Engineer: The target is a winged helix-turn-helix domain-containing protein from an Omnitrophica bacterium. The site is mostly helical and includes a loop near the C-terminus.

Target sequence: MQDEYYLIGETAGKIYKALLASGETTSAKLQKAVGMKDTALFNQALGWLAREDKISMKWTGRTVKLSLLSQDSY

Starting nanobody: QVQLVESGGGLVQAGGSLRLSCAASGNTDDAVKAGWYRQTPGSQRELVATIGLYGNTDAGNTNYVDSVKGRFTISGDNAKNTVYLQMSSLKPEDTAVYYCNLRLADGRTFKRYKYWGQGTQVTVSS

In silico complex, binder last:
């Protein structure tokens, strides 16, 4: 059985790949794209990526747009 | 590693259609995006279309350069590890070598990888 820290890291990897595939998107579309029904786990993984300086969040009212930070180039 | 083979190019009259295929072989488990690019002699390779290959979306995430919108359609078949470019209403200015590109990413290390095919010639006569 996998522990909670592994699940957060695995979910972060899925989000990273989904953002590479989609480009900028909303939180709701991204969660659907990774197939993550557990919103708490999804948000924990977003927090992981934010701490790793991998994502940008742009708020417009209650809506957030998510994208990968440009510093993630090769 | 990954190898990409384009096919489907050739000579076609203006107004005609072609379908390009890009067959991928090797370990494609981490593929996240594919694209078609084109190049004429003396110019840089330019983006034509991209498609997202990762995630649970009904339509995939496609993008096109303005000059091909409404005429070209990118699509994928995961079962065949193949990406297609359906080209219609072809114009002489579409003449180029067409390359497919596959991008992969490791979700644990955040490393990204890129592979190119050898190219296929598309020639559109007036």

Analyst: Every structure and outcome here is a computed prediction, unconfirmed by experiment.

Engineer: Does binding get worse or better with K114D, in the binder's CDR3?

Analyst: Neither, by prediction, so the start remains the running best. The lysine has no stable contact, and aspartate only grazes target Y74. Nearby, binder R103 picks up contacts with target L20 while binder V32 and K33 lose theirs.

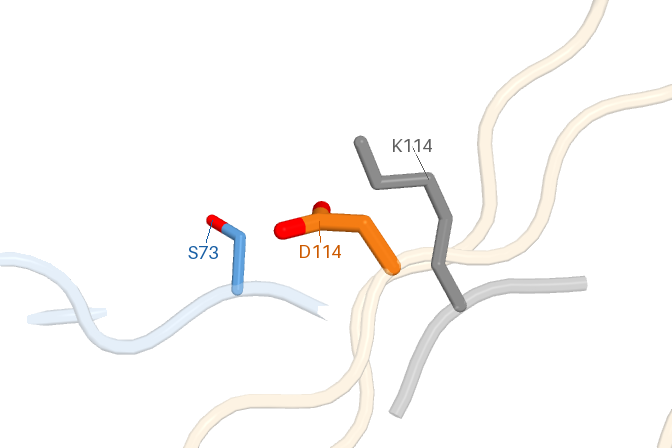
K114D near target S73, with the old side chain gray, the new one orange and target residues blue. These views use one predicted model apiece and draw its polar contacts as dashes; the description keeps to bonds found in a majority of the models.

Engineer: Is binding lower or higher after Y54H+L104I, in CDR2 and CDR3?

Analyst: Predicted lower. The tyrosine lies against target K14, K17 and A18, whereas histidine keeps only K17. Position 104 makes no lasting contact either way, but neither swap is isolated here.

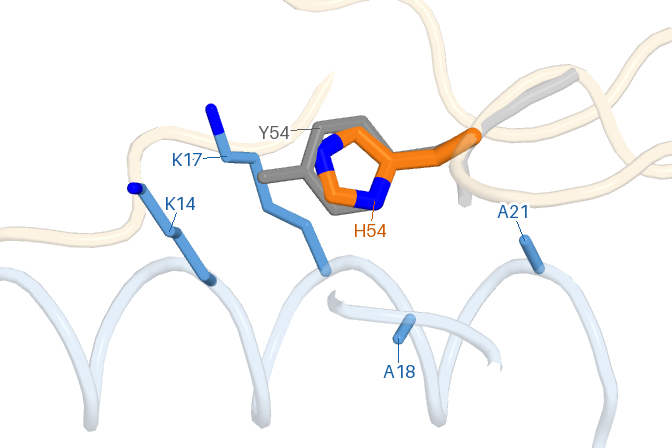
Y54H beside target K14, K17, A18 and A21.

Engineer: Is binding enhanced by Y54K?

Analyst: No, it is predicted to diminish. Lysine keeps target K17 but trades K14 and A18 for A21. A positive charge may sit poorly beside this lysine-bearing helix.

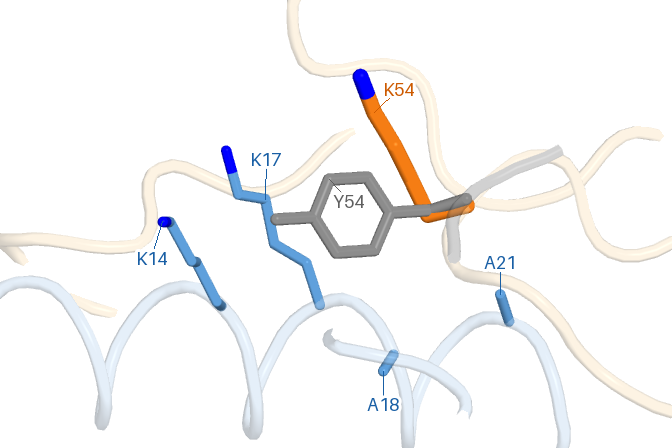
Y54K beside target K14, K17, A18 and A21.

Engineer: Would L53D, in CDR2, tighten or loosen the grip?

Analyst: Loosen it greatly, the prediction says. Leucine only brushes target A21, yet with aspartate the binder cannot be placed reliably. Perhaps the hydrophobic side chain supports the loop's shape.

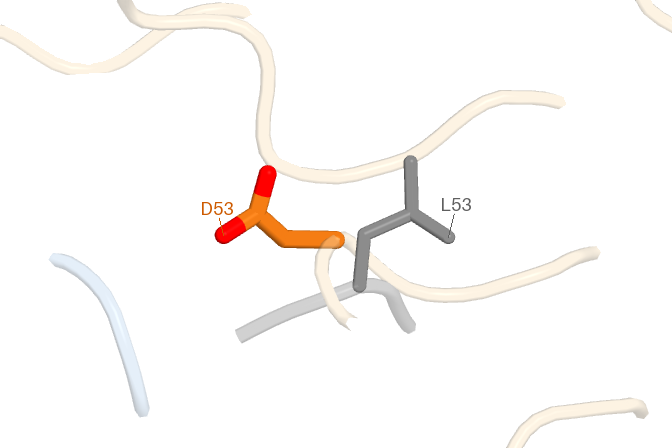
L53D, with no target residue close enough to draw.

Engineer: Would one anticipate G55Y, also in CDR2, to bind less well than the running best?

Analyst: No, comparable binding is expected, and the swap is not kept. A light touch moves from target A33 to V34. Binder Y54 exchanges target K14 for A21, and binder N56 loses its backbone hydrogen bond with target A33.

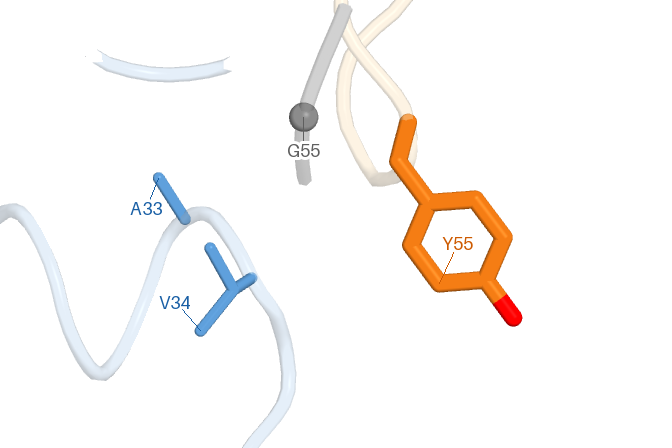
G55Y beside target A33 and V34.

Engineer: What verdict would you give Y54Q?

Analyst: Neutral; predicted binding is flat, so tyrosine stays. Glutamine rests on target K17 and A21, as lysine does, but carries no charge. Losing contact with target K14 and A18 evidently need not be costly.

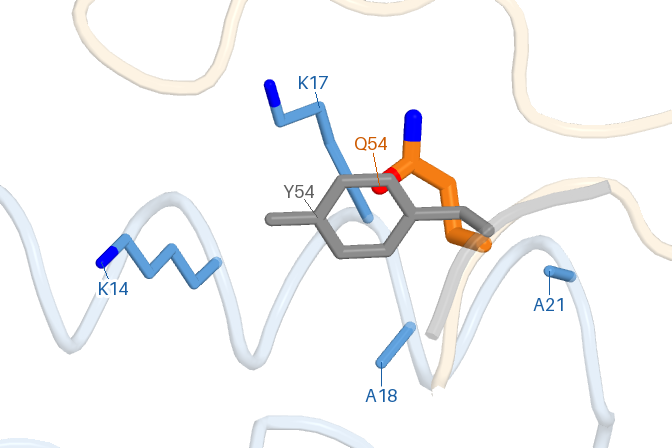
Y54Q beside target K14, K17, A18 and A21.

Engineer: Does binding get worse or better with Y54F+G107M, in CDR2 and CDR3?

Analyst: Far worse, by prediction, with no trustworthy placement. Phenylalanine removes the tyrosine's hydroxyl, and methionine adds bulk where glycine skims target G13 and K17. Crowding is plausible, but either swap could be responsible.

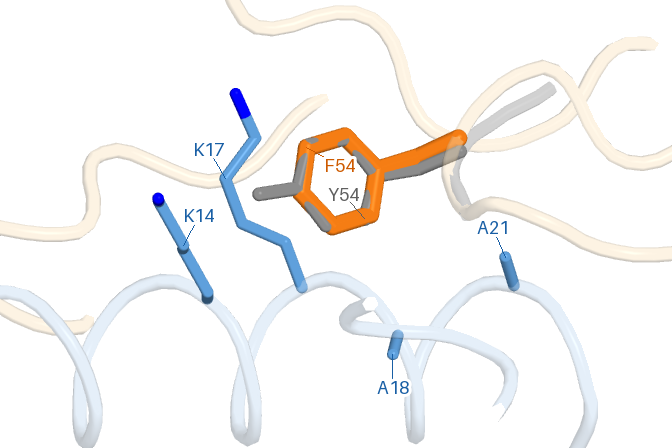
Y54F beside target K14, K17, A18 and A21.

Engineer: Is binding lower or higher after K111I, in CDR3?

Analyst: Neither; computed binding is essentially the same, and lysine stays. Neither residue holds onto the target. Binder F110 and R112 lose hydrogen bonds to target Y16, while R112 gains one to the backbone of target Q71.

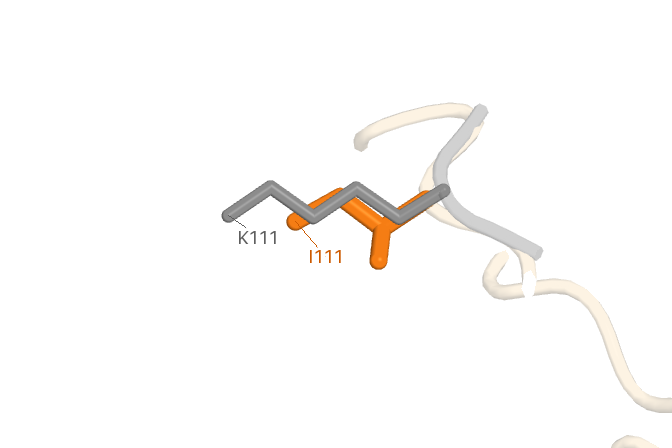
K111I, with no target residue near enough to show.

Engineer: Is binding enhanced by L53E?

Analyst: No, predicted binding is sharply diminished. Leucine's light touch on target A21 again gives way to an uncertain placement. Both acids fare badly, suggesting that negative charge or loss of the leucine matters more than side-chain length.

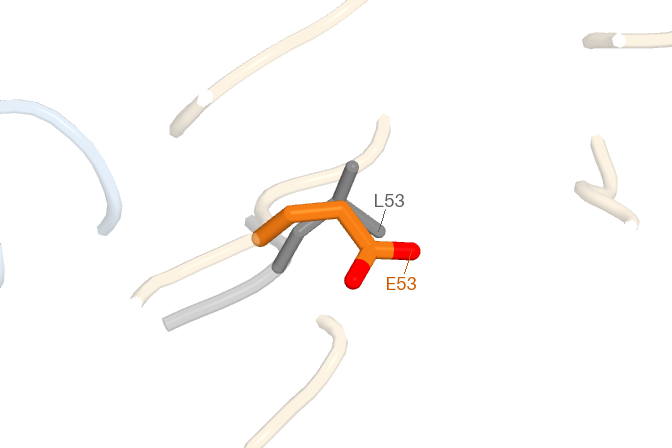
L53E, with no target residue within drawing range.

Engineer: Would R112V, in CDR3, tighten or loosen the grip?

Analyst: Tighten it, as modelled, making this the running best. Arginine hydrogen-bonds to target Y16 and the D72 backbone, forms a salt bridge with D72, and leans on L20 and Y74. Valine simply nestles against target Y16 and L20, while binder N56 adds packing on target A33. A compact hydrophobic group may suit this patch better, since exposed salt bridges often barely repay the cost of shedding water.

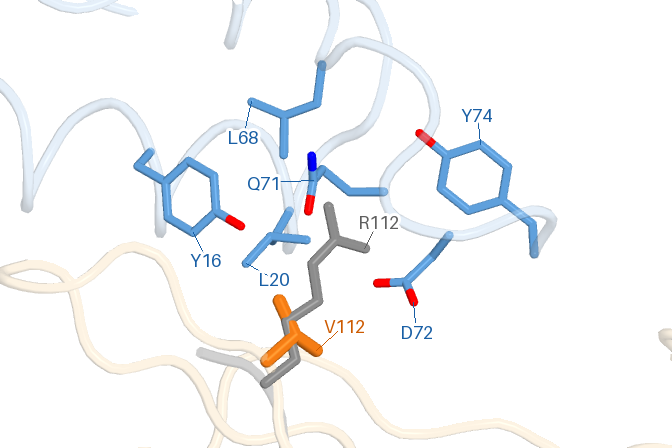
R112V among target Y16, L20, L68, Q71, D72 and Y74.

Engineer: With R112V carried forward, would one anticipate V32P, in CDR1, to bind less well?

Analyst: Yes, weaker binding is expected. Proline keeps valine's contacts with target K17 and L20 and adds A21, so the contacts don't explain the drop. Its rigid backbone may strain the loop.

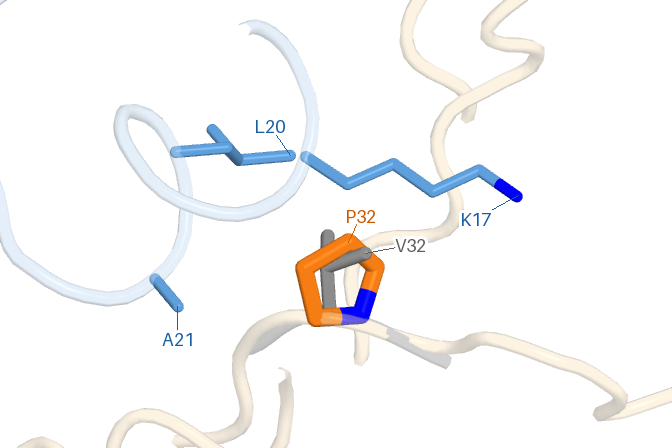
V32P beside target K17, L20 and A21.

Engineer: What verdict would you give Y54W?

Analyst: Unfavourable; predicted binding goes down. Tryptophan retains target K17 and A18 but loses K14, although binder D30 gains a salt bridge with target K17. The larger ring may fit this helix surface less well.

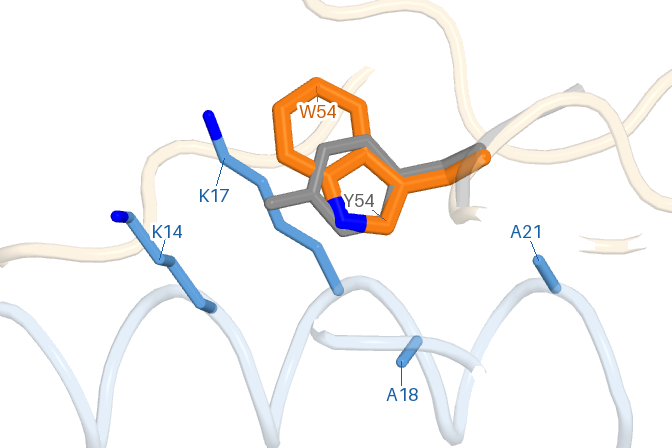
Y54W beside target K14, K17, A18 and A21.

Engineer: Does binding get worse or better with V32R+F110D, in CDR1 and CDR3?

Analyst: Much worse in the prediction, which finds no convincing complex. Valine sits against target K17 and L20, and phenylalanine against Y16, L49 and K54. Charged replacements probably disrupt this largely hydrophobic packing, though their effects cannot be separated.

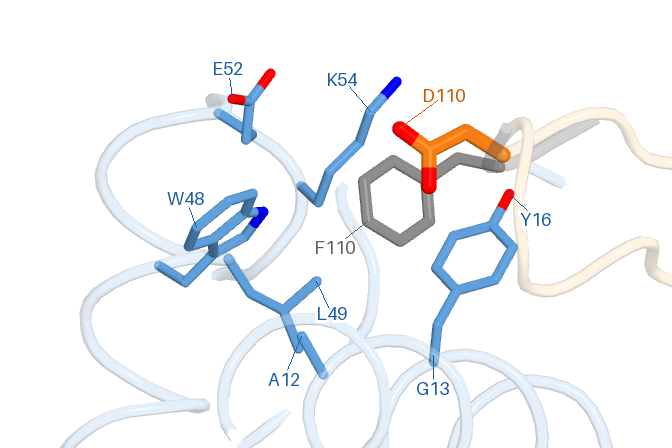
F110D laid onto the earlier design's pose, among target A12, G13, Y16, W48, L49, E52 and K54.

Engineer: Is binding lower or higher after G55A+V112L, in CDR2 and CDR3?

Analyst: Predicted far lower. Alanine loses glycine's faint contact with target A33, and binder N56 loses its backbone hydrogen bond there. Leucine keeps target L20 but leaves Y16. The G55Y variant loses that same bond without penalty, which casts suspicion on leucine's shape without isolating it.

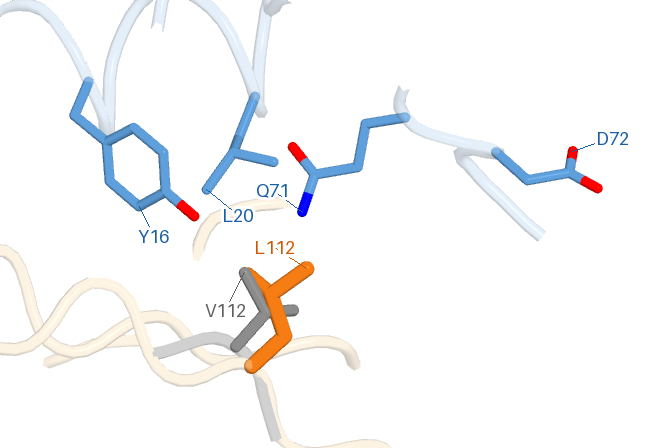
V112L beside target Y16, L20, Q71 and D72.

Engineer: Is binding enhanced by R103S+K114D, both in CDR3?

Analyst: Yes, predicted binding is enhanced, and this becomes the running best. Position 103 has no stable contact before or after. At 114, where lysine has none either, aspartate meets target S73 with backbone and side-chain hydrogen bonds. Binder F110 also spreads onto target A12, W48 and E52. K114D alone is neutral in the starting design, so the gain may come from R103S or depend on the combination, possibly including V112.

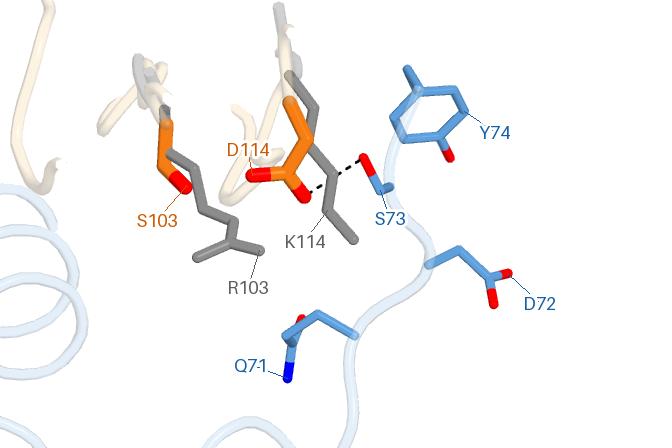
R103S+K114D with target Q71, D72, S73 and Y74.

Engineer: With those carried forward, would Y54H alone tighten or loosen the grip?

Analyst: Loosen it, by prediction. Histidine holds target K17 and A18 but loses K14. Farther off, binder F110 leaves target W48, and binder D114 loses its backbone hydrogen bond to target S73, suggesting a shift across the interface.

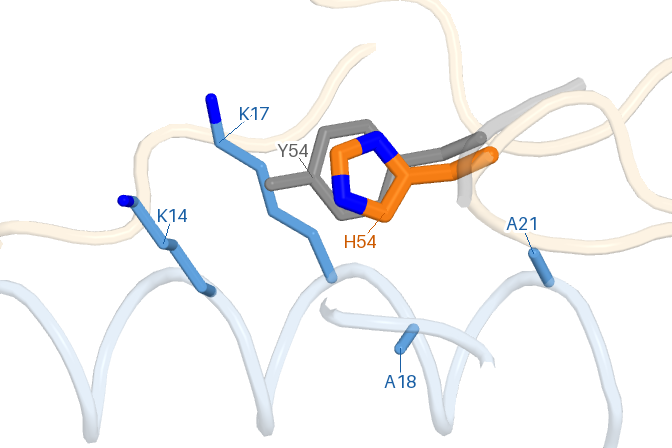
Y54H beside target K14, K17, A18 and A21.

Engineer: Which design is best overall?

Analyst: R103S+R112V+K114D. It is predicted to bind far better than the start, with moderate confidence in its interface.

Final sequence: QVQLVESGGGLVQAGGSLRLSCAASGNTDDAVKAGWYRQTPGSQRELVATIGLYGNTDAGNTNYVDSVKGRFTISGDNAKNTVYLQMSSLKPEDTAVYYCNLSLADGRTFKVYDYWGQGTQVTVSS

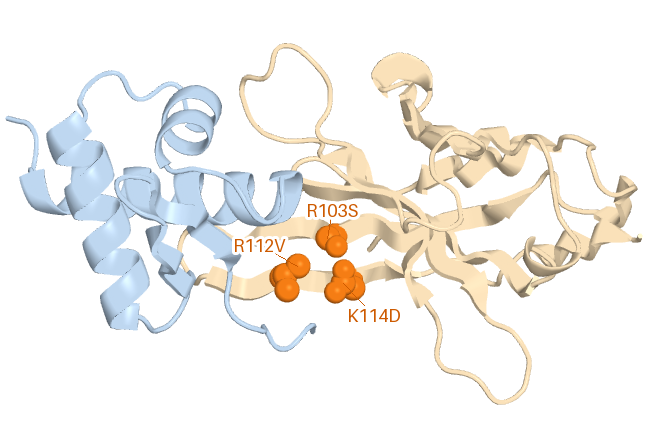
The whole final complex, with the target pale blue, the binder pale orange and the side chains of R103S+R112V+K114D as orange spheres.

Engineer: What does this target want from a binder?

Analyst: The predictions favour hydrophobic packing on the helices, with hydrogen bonds at the edges. Binder F110 supplies an aromatic ring against target A12, Y16, W48, L49, E52 and K54. Compact valines suit binder positions 32 and 112, both against target L20. Binder residues 111 to 113 line target Y74, and binder D114, accompanied by S103, hydrogen-bonds to target S73.

In CDR2, N56 pairs backbones with target A33, and Y54 covers target K14, K17 and A18. Among the replacements for that tyrosine, only glutamine keeps pace.

The predictions disfavour acids at binder position 53, proline at 32, and histidine, lysine or tryptophan at 54. They also strongly disfavour Y54F+G107M, V32R+F110D and G55A+V112L, though only as pairs.